Side-chain replacements in a minibinder against FliT

A phenylalanine, flanked by leucines and methionines, marked the largely helical site studied here on the flagellar protein FliT from Bacillaceae. The binder was an 82-residue miniprotein. All structures and outcomes were computed rather than measured, each effect reflecting a prediction of how well the two chains fit together.

Target sequence: MNRLLPIYQLTESMKLLLLQDITLNNREEIIRLFHEKMEERGKLLEAMVPPYTEEEDELGRIVVQMNQEIEKKMNRLFMDLKNEMKQVQQQKKSTTSYSNPYKNVQGLDGMFLDQKK

Starting binder sequence: MSLEELYKKLEEYKKELEELKEEAEERKKKRKRDHSPDHSPDEEEKIDPLIKLEIMINIPQIRFLEDRIEFFEIFGDRDEEN

In silico complex, binder last:
């Protein structure tokens, strides 16, 4: 019986949580679930006492590598969320006079107005 | 990343969290002391949502880094980094 197997499974589920499309709308739930899994994983680790078997050491080393991957994804994701929030705030400032619907005649009739490269 | 770098990163995140909490608390105190009908909602509203987000994401970053350090201490040194 490998005591690291439940920990590995939790780690994989934590990774899968971060692979979802995380937006300002669902971020709070995903962060809560991630935190919940972290705490469950920590309790499992705390209950384990050395010595560890060779199989446990091998799986533990895999979890160490997975943790590094997860942290990189998490930090990238959180940076993107901060930038999204900043963009929303800036867009509110810049486009408060973004007209009434009736002033926006044709709406996007200028589909070639986007001449940005 | 070495264990020393992980601890250094952890301290940086903890410091950032405390600064965020202090900024949030200062804004609360300013609102309470201003019992006047005068309002400046734009300033406080814009900063509160972003500050709230930063605190909400900083906490799990700290907790995960703590977990990472713990796993690294138990299993990381056995990897023979060479």
């Amino acid at each position: 019986m490998n005591r690291l197997l439940p920990i590995y499974q939790l780690t994989e589920s934590m990774k899968l949580l971060l692979l979802q499309d995380i937006t300002l709308n669902n971020r709070e739930e995903i962060i809560r679930l991630f935190h919940e899994k972290m705490e469950e994983r920590g309790k499992l680790l705390e209950a384990m006492v050395p010595p560890y078997t060779e199989e446990e050491d091998e799986l533990g080393r895999i979890v160490v590598q997975m943790n590094q991957e997860i942290e990189k994804k998490m930090n990238r994701l959180f940076m993107d969320l901060k930038n999204e929030m900043k963009q929303v705030q800036q867009q509110k400032k810049s486009t408060t006079s973004y007209s009434n619907p009736y002033k926006n005649v044709q709406g996007l009739d200028g589909m070639f107005l986007d001449q940005k490269k | 990343m070495s264990l020393e770098e992980l601890y250094k990163k952890l301290e940086e995140y903890k410091k950032e969290l405390e600064e965020l909490k202090e900024e949030a608390e200062e804004r609360k105190k300013k609102r309470k002391r201003d019992h006047s009908p005068d309002h400046s909602p734009d300033e406080e509203e814009k900063i509160d949502p972003l500050i709230k987000l930063e605190i909400m994401i900083n906490i799990p970053q700290i907790r995960f880094l703590e977990d990472r350090i713990e796993f690294f201490e138990i299993f990381g040194d056995r990897d023979e980094e060479n």

That phenylalanine, FliT Phe78, initially lay against Ile57, Pro60 and Gln61 of the binder's second helix. This helix ran along the site from FliT Met85 to Tyr52, while the first helix added polar contacts with FliT Glu71 and Asn75. Each trial was made from, and compared with, the best design so far, called the parent.

Trial 1. Asn58Thr replaced a second-helix residue that had no consistent contact with FliT. Predicted binding was about the same, and the replacement was dropped. Threonine only grazed FliT Phe78. Binder Glu16 gained a salt bridge to FliT Lys82 while binder Gln61 lost its hydrogen bond to FliT Asn75, changes that may have offset each other.

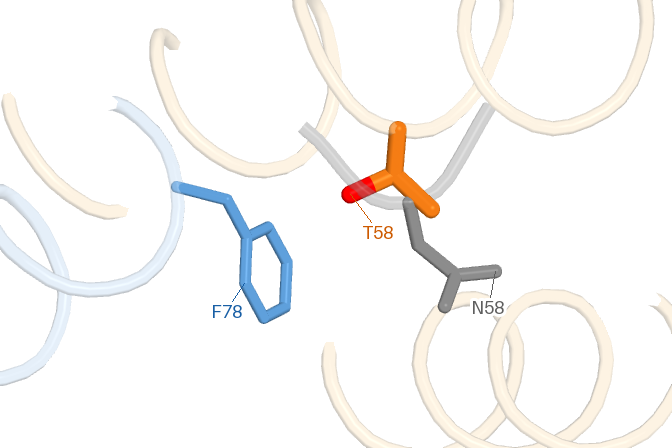
Asn58Thr beside FliT Phe78, with the old side chain in gray, the new one in orange and the target in blue. The close-ups each come from a single predicted structure, whose polar contacts are dashed; only those that persist from model to model count as bonds in the text.

Trial 2. Pro49His and Pro60Leu replaced second-helix prolines that rested on FliT Met85 and Phe78, respectively. The design was predicted to bind more tightly and became the parent. His49 hydrogen-bonded to FliT Glu28, and Leu60 lay against FliT Ile31 and His35. Proline lacks the backbone amide hydrogen used in helical bonding, so a more regular helix may have helped alongside the new contacts. Neither replacement could be credited separately.

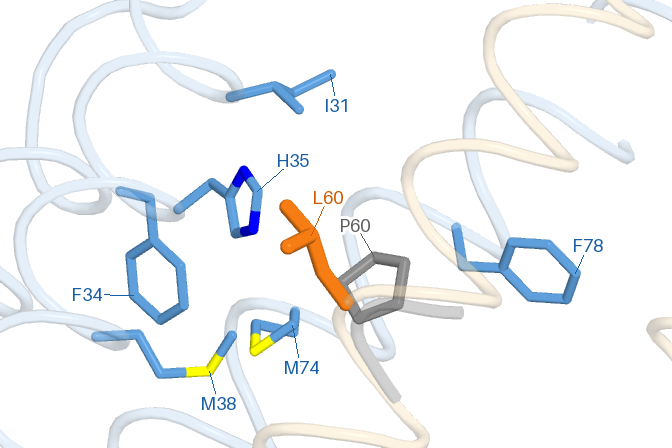
Pro60Leu with FliT Ile31, Phe34, His35, Met38, Met74 and Phe78.

Trial 3. Arg27Asp changed a first-helix arginine near the similarly charged FliT Lys92, and Glu54Phe changed a second-helix glutamate lying against FliT Phe78. The pair was predicted to bind more weakly and was discarded. Asp27 made no lasting contact, whereas Phe54 reached FliT Phe78, Leu81, Lys82 and Met85. Binder Glu16 lost its salt bridge, and binder Ile47 left FliT Met85. The ring may have crowded its neighbors, though the charge reversal could also have been responsible.

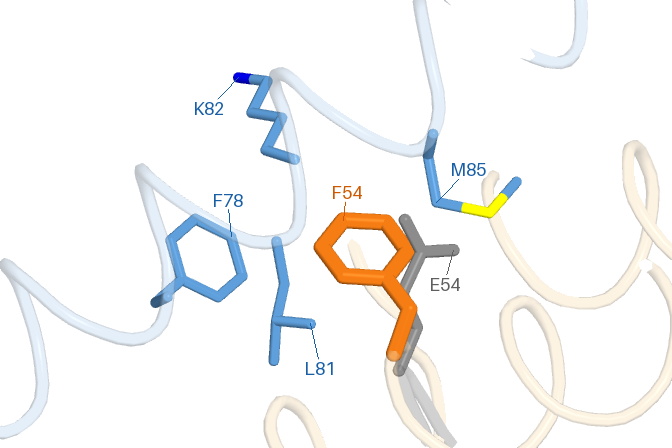
Glu54Phe among FliT Phe78, Leu81, Lys82 and Met85.

Trial 4. Leu65Phe enlarged a second-helix residue that just brushed FliT Glu71. Modelled binding hardly moved, so the parent stood. The ring made fuller contact with Glu71, but a charged partner probably offered little reward for extra hydrophobic surface.

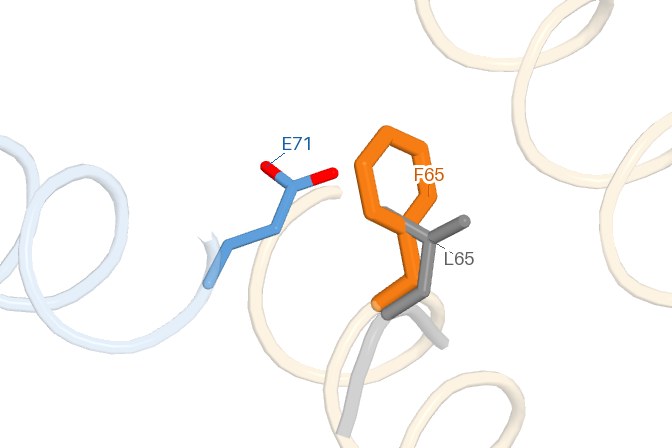
Leu65Phe next to FliT Glu71.

Trial 5. Phe64Gly and Phe75Val removed two rings from the second helix. Phe64 sat among FliT Met14, Phe34, Met38, Asn67, Ile70, Glu71 and Met74, and Phe75 against FliT Leu4, Tyr52, Asp57 and Gly60. The variant was predicted to bind about as tightly as the parent and was not kept. Gly64 scarcely reached FliT Met38, and Val75 met FliT Gly60 and Arg61. New contacts elsewhere, including a salt bridge from binder Lys52 to FliT Glu28, did not clearly explain why so much lost packing was tolerated.

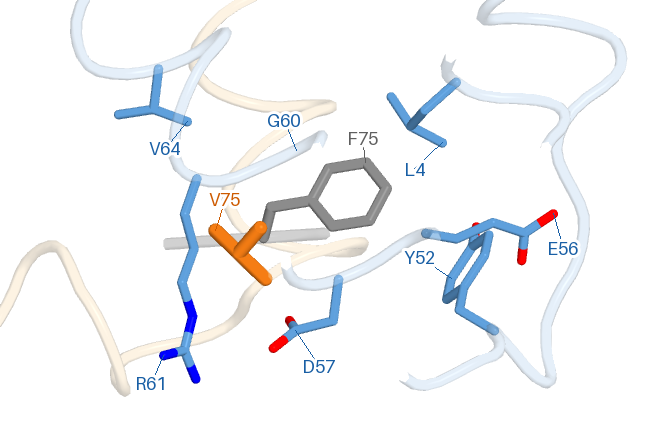
Phe75Val with FliT Leu4, Tyr52, Asp57, Gly60 and Arg61.

Trial 6. Phe72Met altered a second-helix residue in glancing contact with FliT Val64. The prediction was essentially unchanged, and phenylalanine stayed. The flexible methionine settled against Val64, apparently too small an addition to matter.

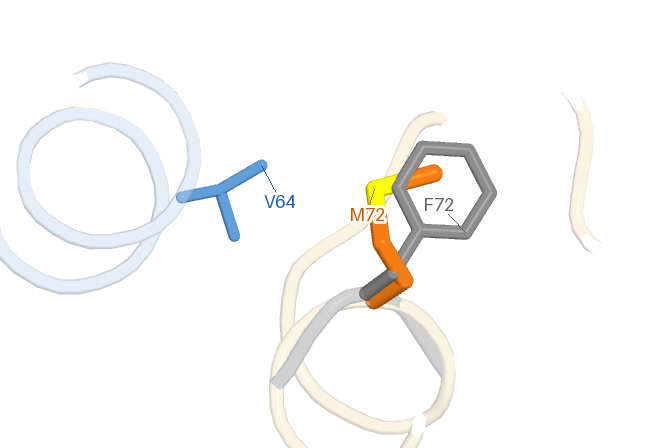
Phe72Met beside FliT Val64.

Trial 7. Tyr13Gln replaced a first-helix tyrosine hydrogen-bonded to FliT Glu71 and Asn75, while Phe64Ser replaced the ring in the pocket around FliT Phe34, Met38 and Ile70. This design was predicted to bind more weakly and was set aside. Gln13 had no regular partner, and Ser64 hydrogen-bonded to FliT Glu71. Since glycine at position 64 had been tolerated in trial 5, losing the tyrosine was a plausible cause, although a hydroxyl at a mostly nonpolar pocket may also have been costly.

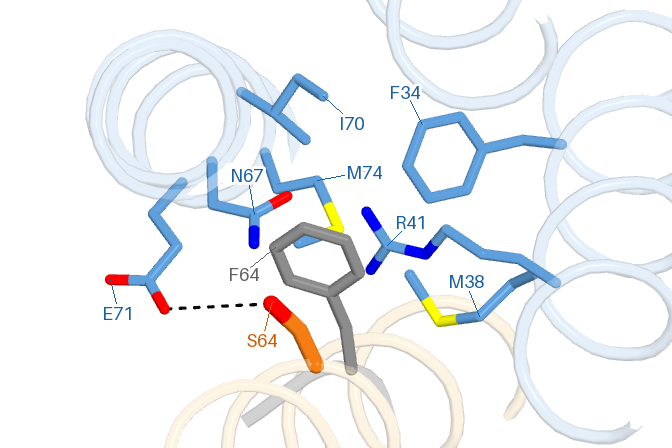
Phe64Ser with FliT Phe34, Met38, Asn67, Ile70, Glu71 and Met74.

Trial 8. Arg68Asn shortened a second-helix side chain that lay along FliT Asn67 and Gln68 and formed a salt bridge with Glu71. Computed binding stayed level, and arginine was retained. Asparagine hydrogen-bonded to FliT Asn67, perhaps making up for a salt bridge that had contributed little.

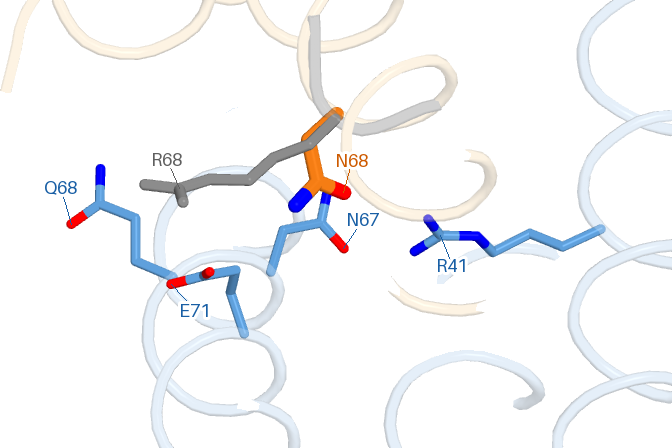
Arg68Asn near FliT Arg41, Asn67, Gln68 and Glu71.

Trial 9. Lys30Leu changed a first-helix residue without a steady partner, and Phe75Met changed the ring lying by FliT Leu4, Tyr52, Asp57 and Gly60. Together they made no appreciable difference to predicted binding, and neither was kept. Leu30 found no partner either, and Met75 held only FliT Gly60, again suggesting that the ring at this end of the helix was dispensable.

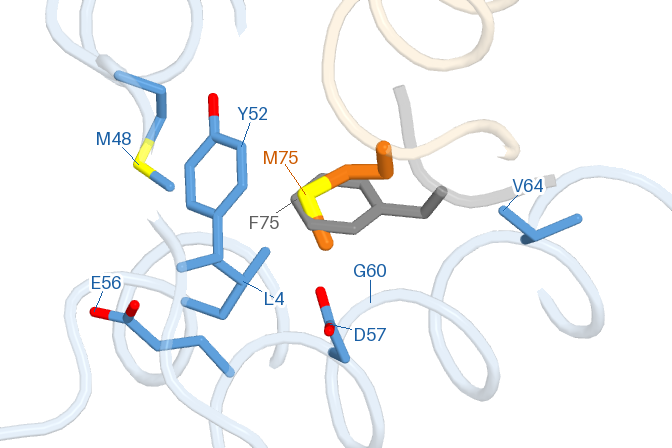
Phe75Met with FliT Leu4, Met48, Tyr52, Asp57 and Gly60.

Trial 10. Asp38Ser removed a charge from a binder loop position with no persistent target contact. The design was expected to bind much like the parent, which remained in place. Serine also stayed unengaged, and the loss of a salt bridge between binder Glu44 and FliT Lys92 had no evident cost.

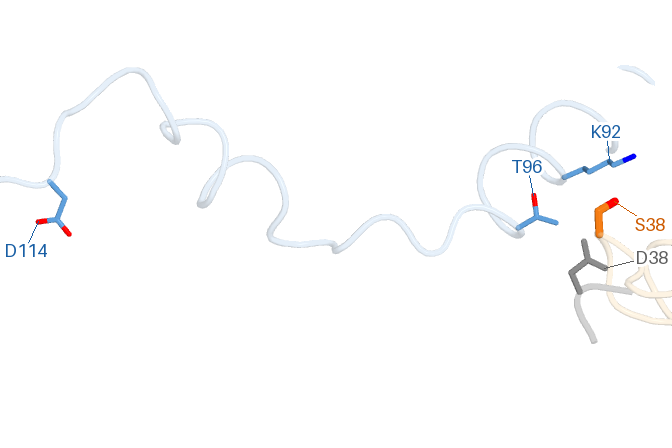
Asp38Ser with FliT Lys92, Thr96 and Asp114.

Trial 11. Leu60Tyr put an aromatic side chain where the second helix met FliT Ile31 and His35. Predicted affinity was similar, so leucine was carried on. Tyrosine preserved those contacts and added FliT Met38, implying room for a larger residue but little benefit from one.

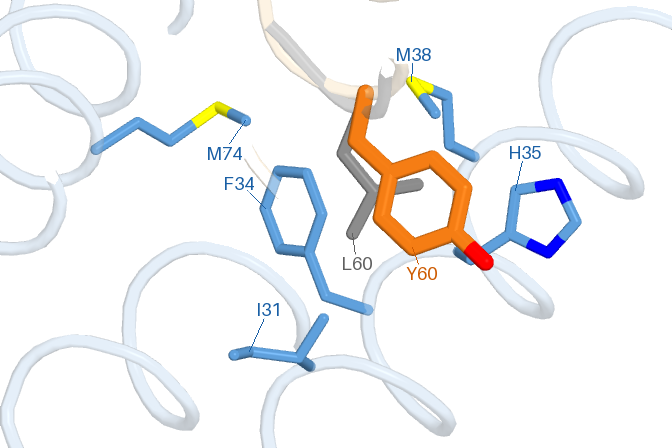
Leu60Tyr among FliT Ile31, Phe34, His35, Met38 and Met74.

Trial 12. Gln61Tyr replaced a second-helix glutamine that touched FliT Met74 and Phe78 and hydrogen-bonded to Asn75, and Phe75Val again removed the ring beside FliT Leu4 and Tyr52. The combination was predicted to bind more weakly and went no further. Tyr61 kept the glutamine's partners and added a hydrogen bond to the backbone of FliT Asn75, while Val75 met FliT Gly60 and Arg61. Binder Tyr13 lost its bond to FliT Glu71, and binder Glu54 left FliT Phe78. Valine had been tolerated in trial 5, so crowding by Tyr61 seemed the likelier cause, though it was not tested alone.

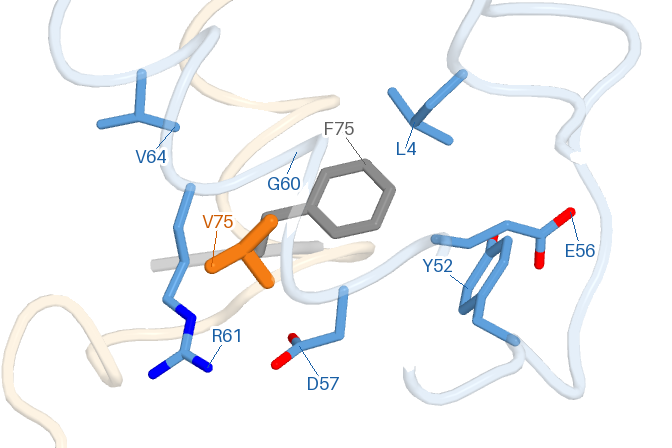
Phe75Val shown with FliT Leu4, Tyr52, Asp57, Gly60 and Arg61.

Trial 13. Arg63Gln changed a second-helix arginine that hydrogen-bonded to FliT His35, leaned on Met38 and formed a salt bridge with Glu39. Binding was predicted to be comparable, and the parent was retained. Glutamine kept only the Met38 contact. The polar links probably added little, as is common where water competes for the same groups.

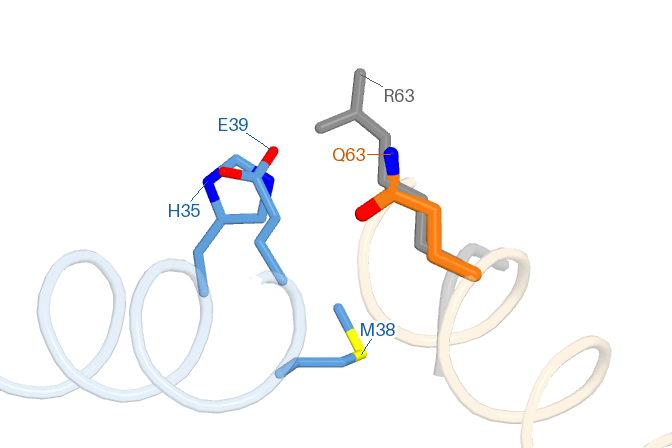
Arg63Gln beside FliT His35, Met38 and Glu39.

Trial 14. Glu54Leu replaced the second-helix glutamate resting on FliT Phe78. The variant was predicted to bind more tightly and became the new parent. Leucine nestled against FliT Phe78, Leu81, Lys82 and Met85. Elsewhere, binder Asp38 gained a salt bridge to FliT Lys92, and binder Ile47 reached FliT Gln89. Leucine likely covered this largely hydrophobic patch without the cost of burying a carboxylate or fitting a rigid ring.

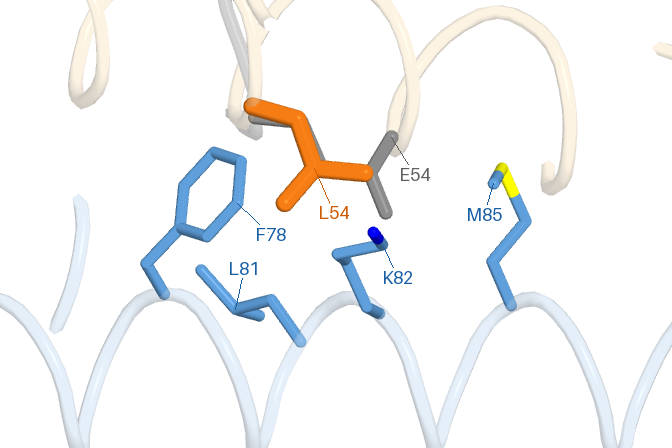
Glu54Leu among FliT Phe78, Leu81, Lys82 and Met85.

Trial 15. Glu43Leu changed a residue early in the second helix that lightly touched FliT Val88. Modelled affinity held steady, and the replacement was not adopted. Leucine contacted FliT Val88, Gln91 and Lys92, but binder Asp38 lost its salt bridge to Lys92. This more polar edge of the site may have offered less hydrophobic surface to bury.

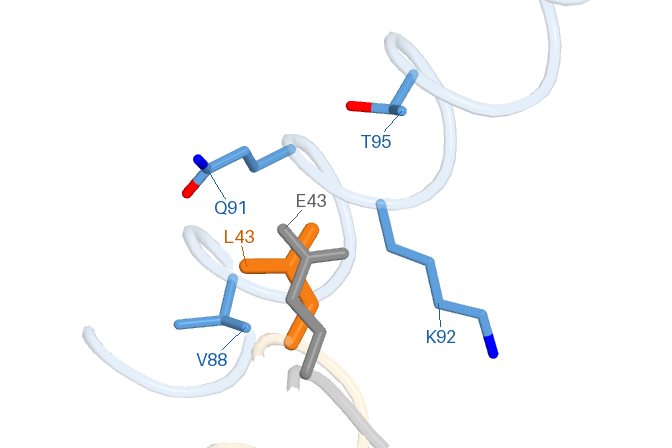
Glu43Leu with FliT Val88, Gln91, Lys92 and Thr95.

Trial 16. Leu54Tyr altered the leucine on FliT Phe78, Leu81, Lys82 and Met85, and Asp67Gln lengthened a second-helix residue that skimmed FliT Met38 and Arg41. The result was predicted to bind more weakly, and both were dropped. Gln67 hydrogen-bonded to FliT Arg41 and the backbone of Met38. Tyr54 lacked the contact with FliT Phe78, which binder Leu20 also lost, and binder Ile47 left FliT Met85. As in trial 3, a ring at position 54 may have been too bulky for the surrounding packing.

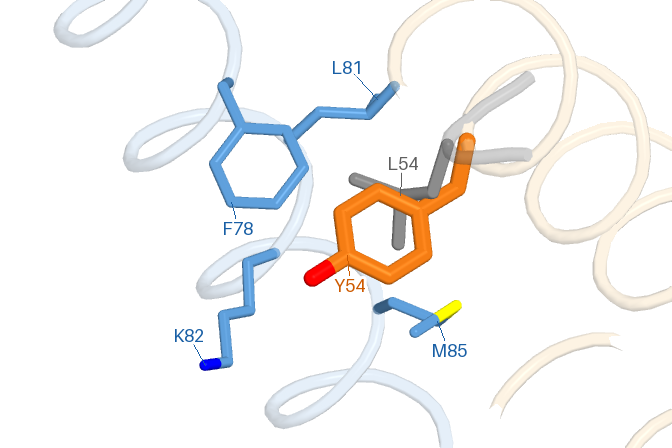
Leu54Tyr among FliT Phe78, Leu81, Lys82 and Met85.

Trial 17. Arg68Glu and Glu70Lys reversed two second-helix charges, the first paired with FliT Glu71 and the second lying against FliT Leu45. Predicted binding was little affected, and the parent stayed. Glu68 touched only FliT Asn67, while Lys70 still lay on Leu45, presumably through its carbon chain. Neither original charge appeared essential, though opposing effects could have cancelled.

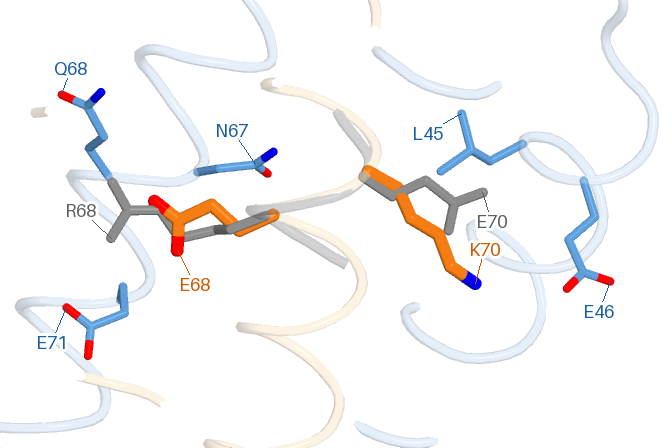
Arg68Glu and Glu70Lys with FliT Leu45, Glu46, Asn67, Gln68 and Glu71.

Trial 18. Asp67Gln, now alone, replaced the aspartate at the fringe of FliT Met38 and Arg41. It was predicted to bind on a par with the parent and was not carried forward. The hydrogen bonds to Arg41 and the Met38 backbone formed again, perhaps merely replacing bonds to water. This pointed to Leu54Tyr as the source of the loss in trial 16.

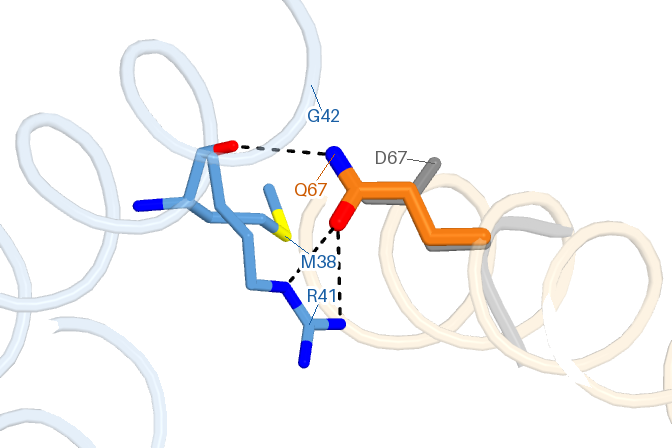
Asp67Gln beside FliT Met38, Arg41 and Gly42.

Trial 19. Gln61Leu placed a nonpolar side chain where the second helix touched FliT Met74 and Phe78. No clear change in binding was predicted, and glutamine remained. Leucine had the same partners, suggesting that size mattered more than polarity here.

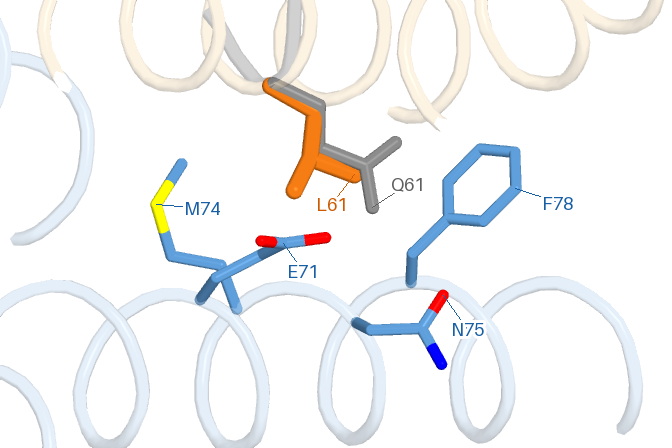
Gln61Leu with FliT Glu71, Met74, Asn75 and Phe78.

The best design overall came from trial 14. It carried Pro49His, Glu54Leu and Pro60Leu, had a confidently modelled interface, and was predicted to bind far more tightly than the starting binder.

Final binder sequence: MSLEELYKKLEEYKKELEELKEEAEERKKKRKRDHSPDHSPDEEEKIDHLIKLLIMINILQIRFLEDRIEFFEIFGDRDEEN

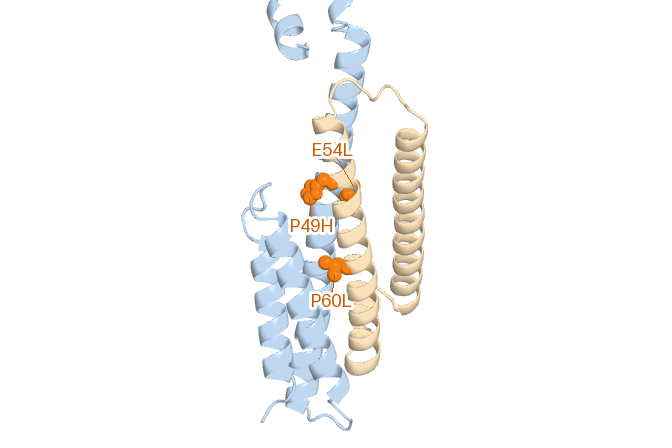
The whole final complex, with FliT in pale blue, the binder in pale orange and the side chains that differ from the start as orange spheres.

The predictions favored a long binder helix presenting aliphatic side chains to the region around FliT Phe78. The clearest preference was for leucine at binder position 54, covering FliT Phe78, Leu81, Lys82 and Met85. Binder Ile47, Leu50, Leu53 and Ile57 extended that hydrophobic face, though they were never varied. His49 and Leu60, facing FliT Glu28 and His35, were jointly preferred to prolines. Position 60 also accepted tyrosine, and position 61 took a medium-sized side chain, either glutamine or leucine.

Farther along, binder Phe64, Phe71 and Phe75 packed broadly against FliT, but Phe71 was untested and the other two could be trimmed together with little predicted effect. The salt bridges from binder positions 63 and 68 appeared optional, and extra contact at 43, 65, 67 or 72 brought no predicted gain. The predictions argued against tyrosine at position 54 and, less certainly because the paired replacements were never separated, against phenylalanine there, tyrosine at 61 and giving up the hydrogen bonding of binder Tyr13.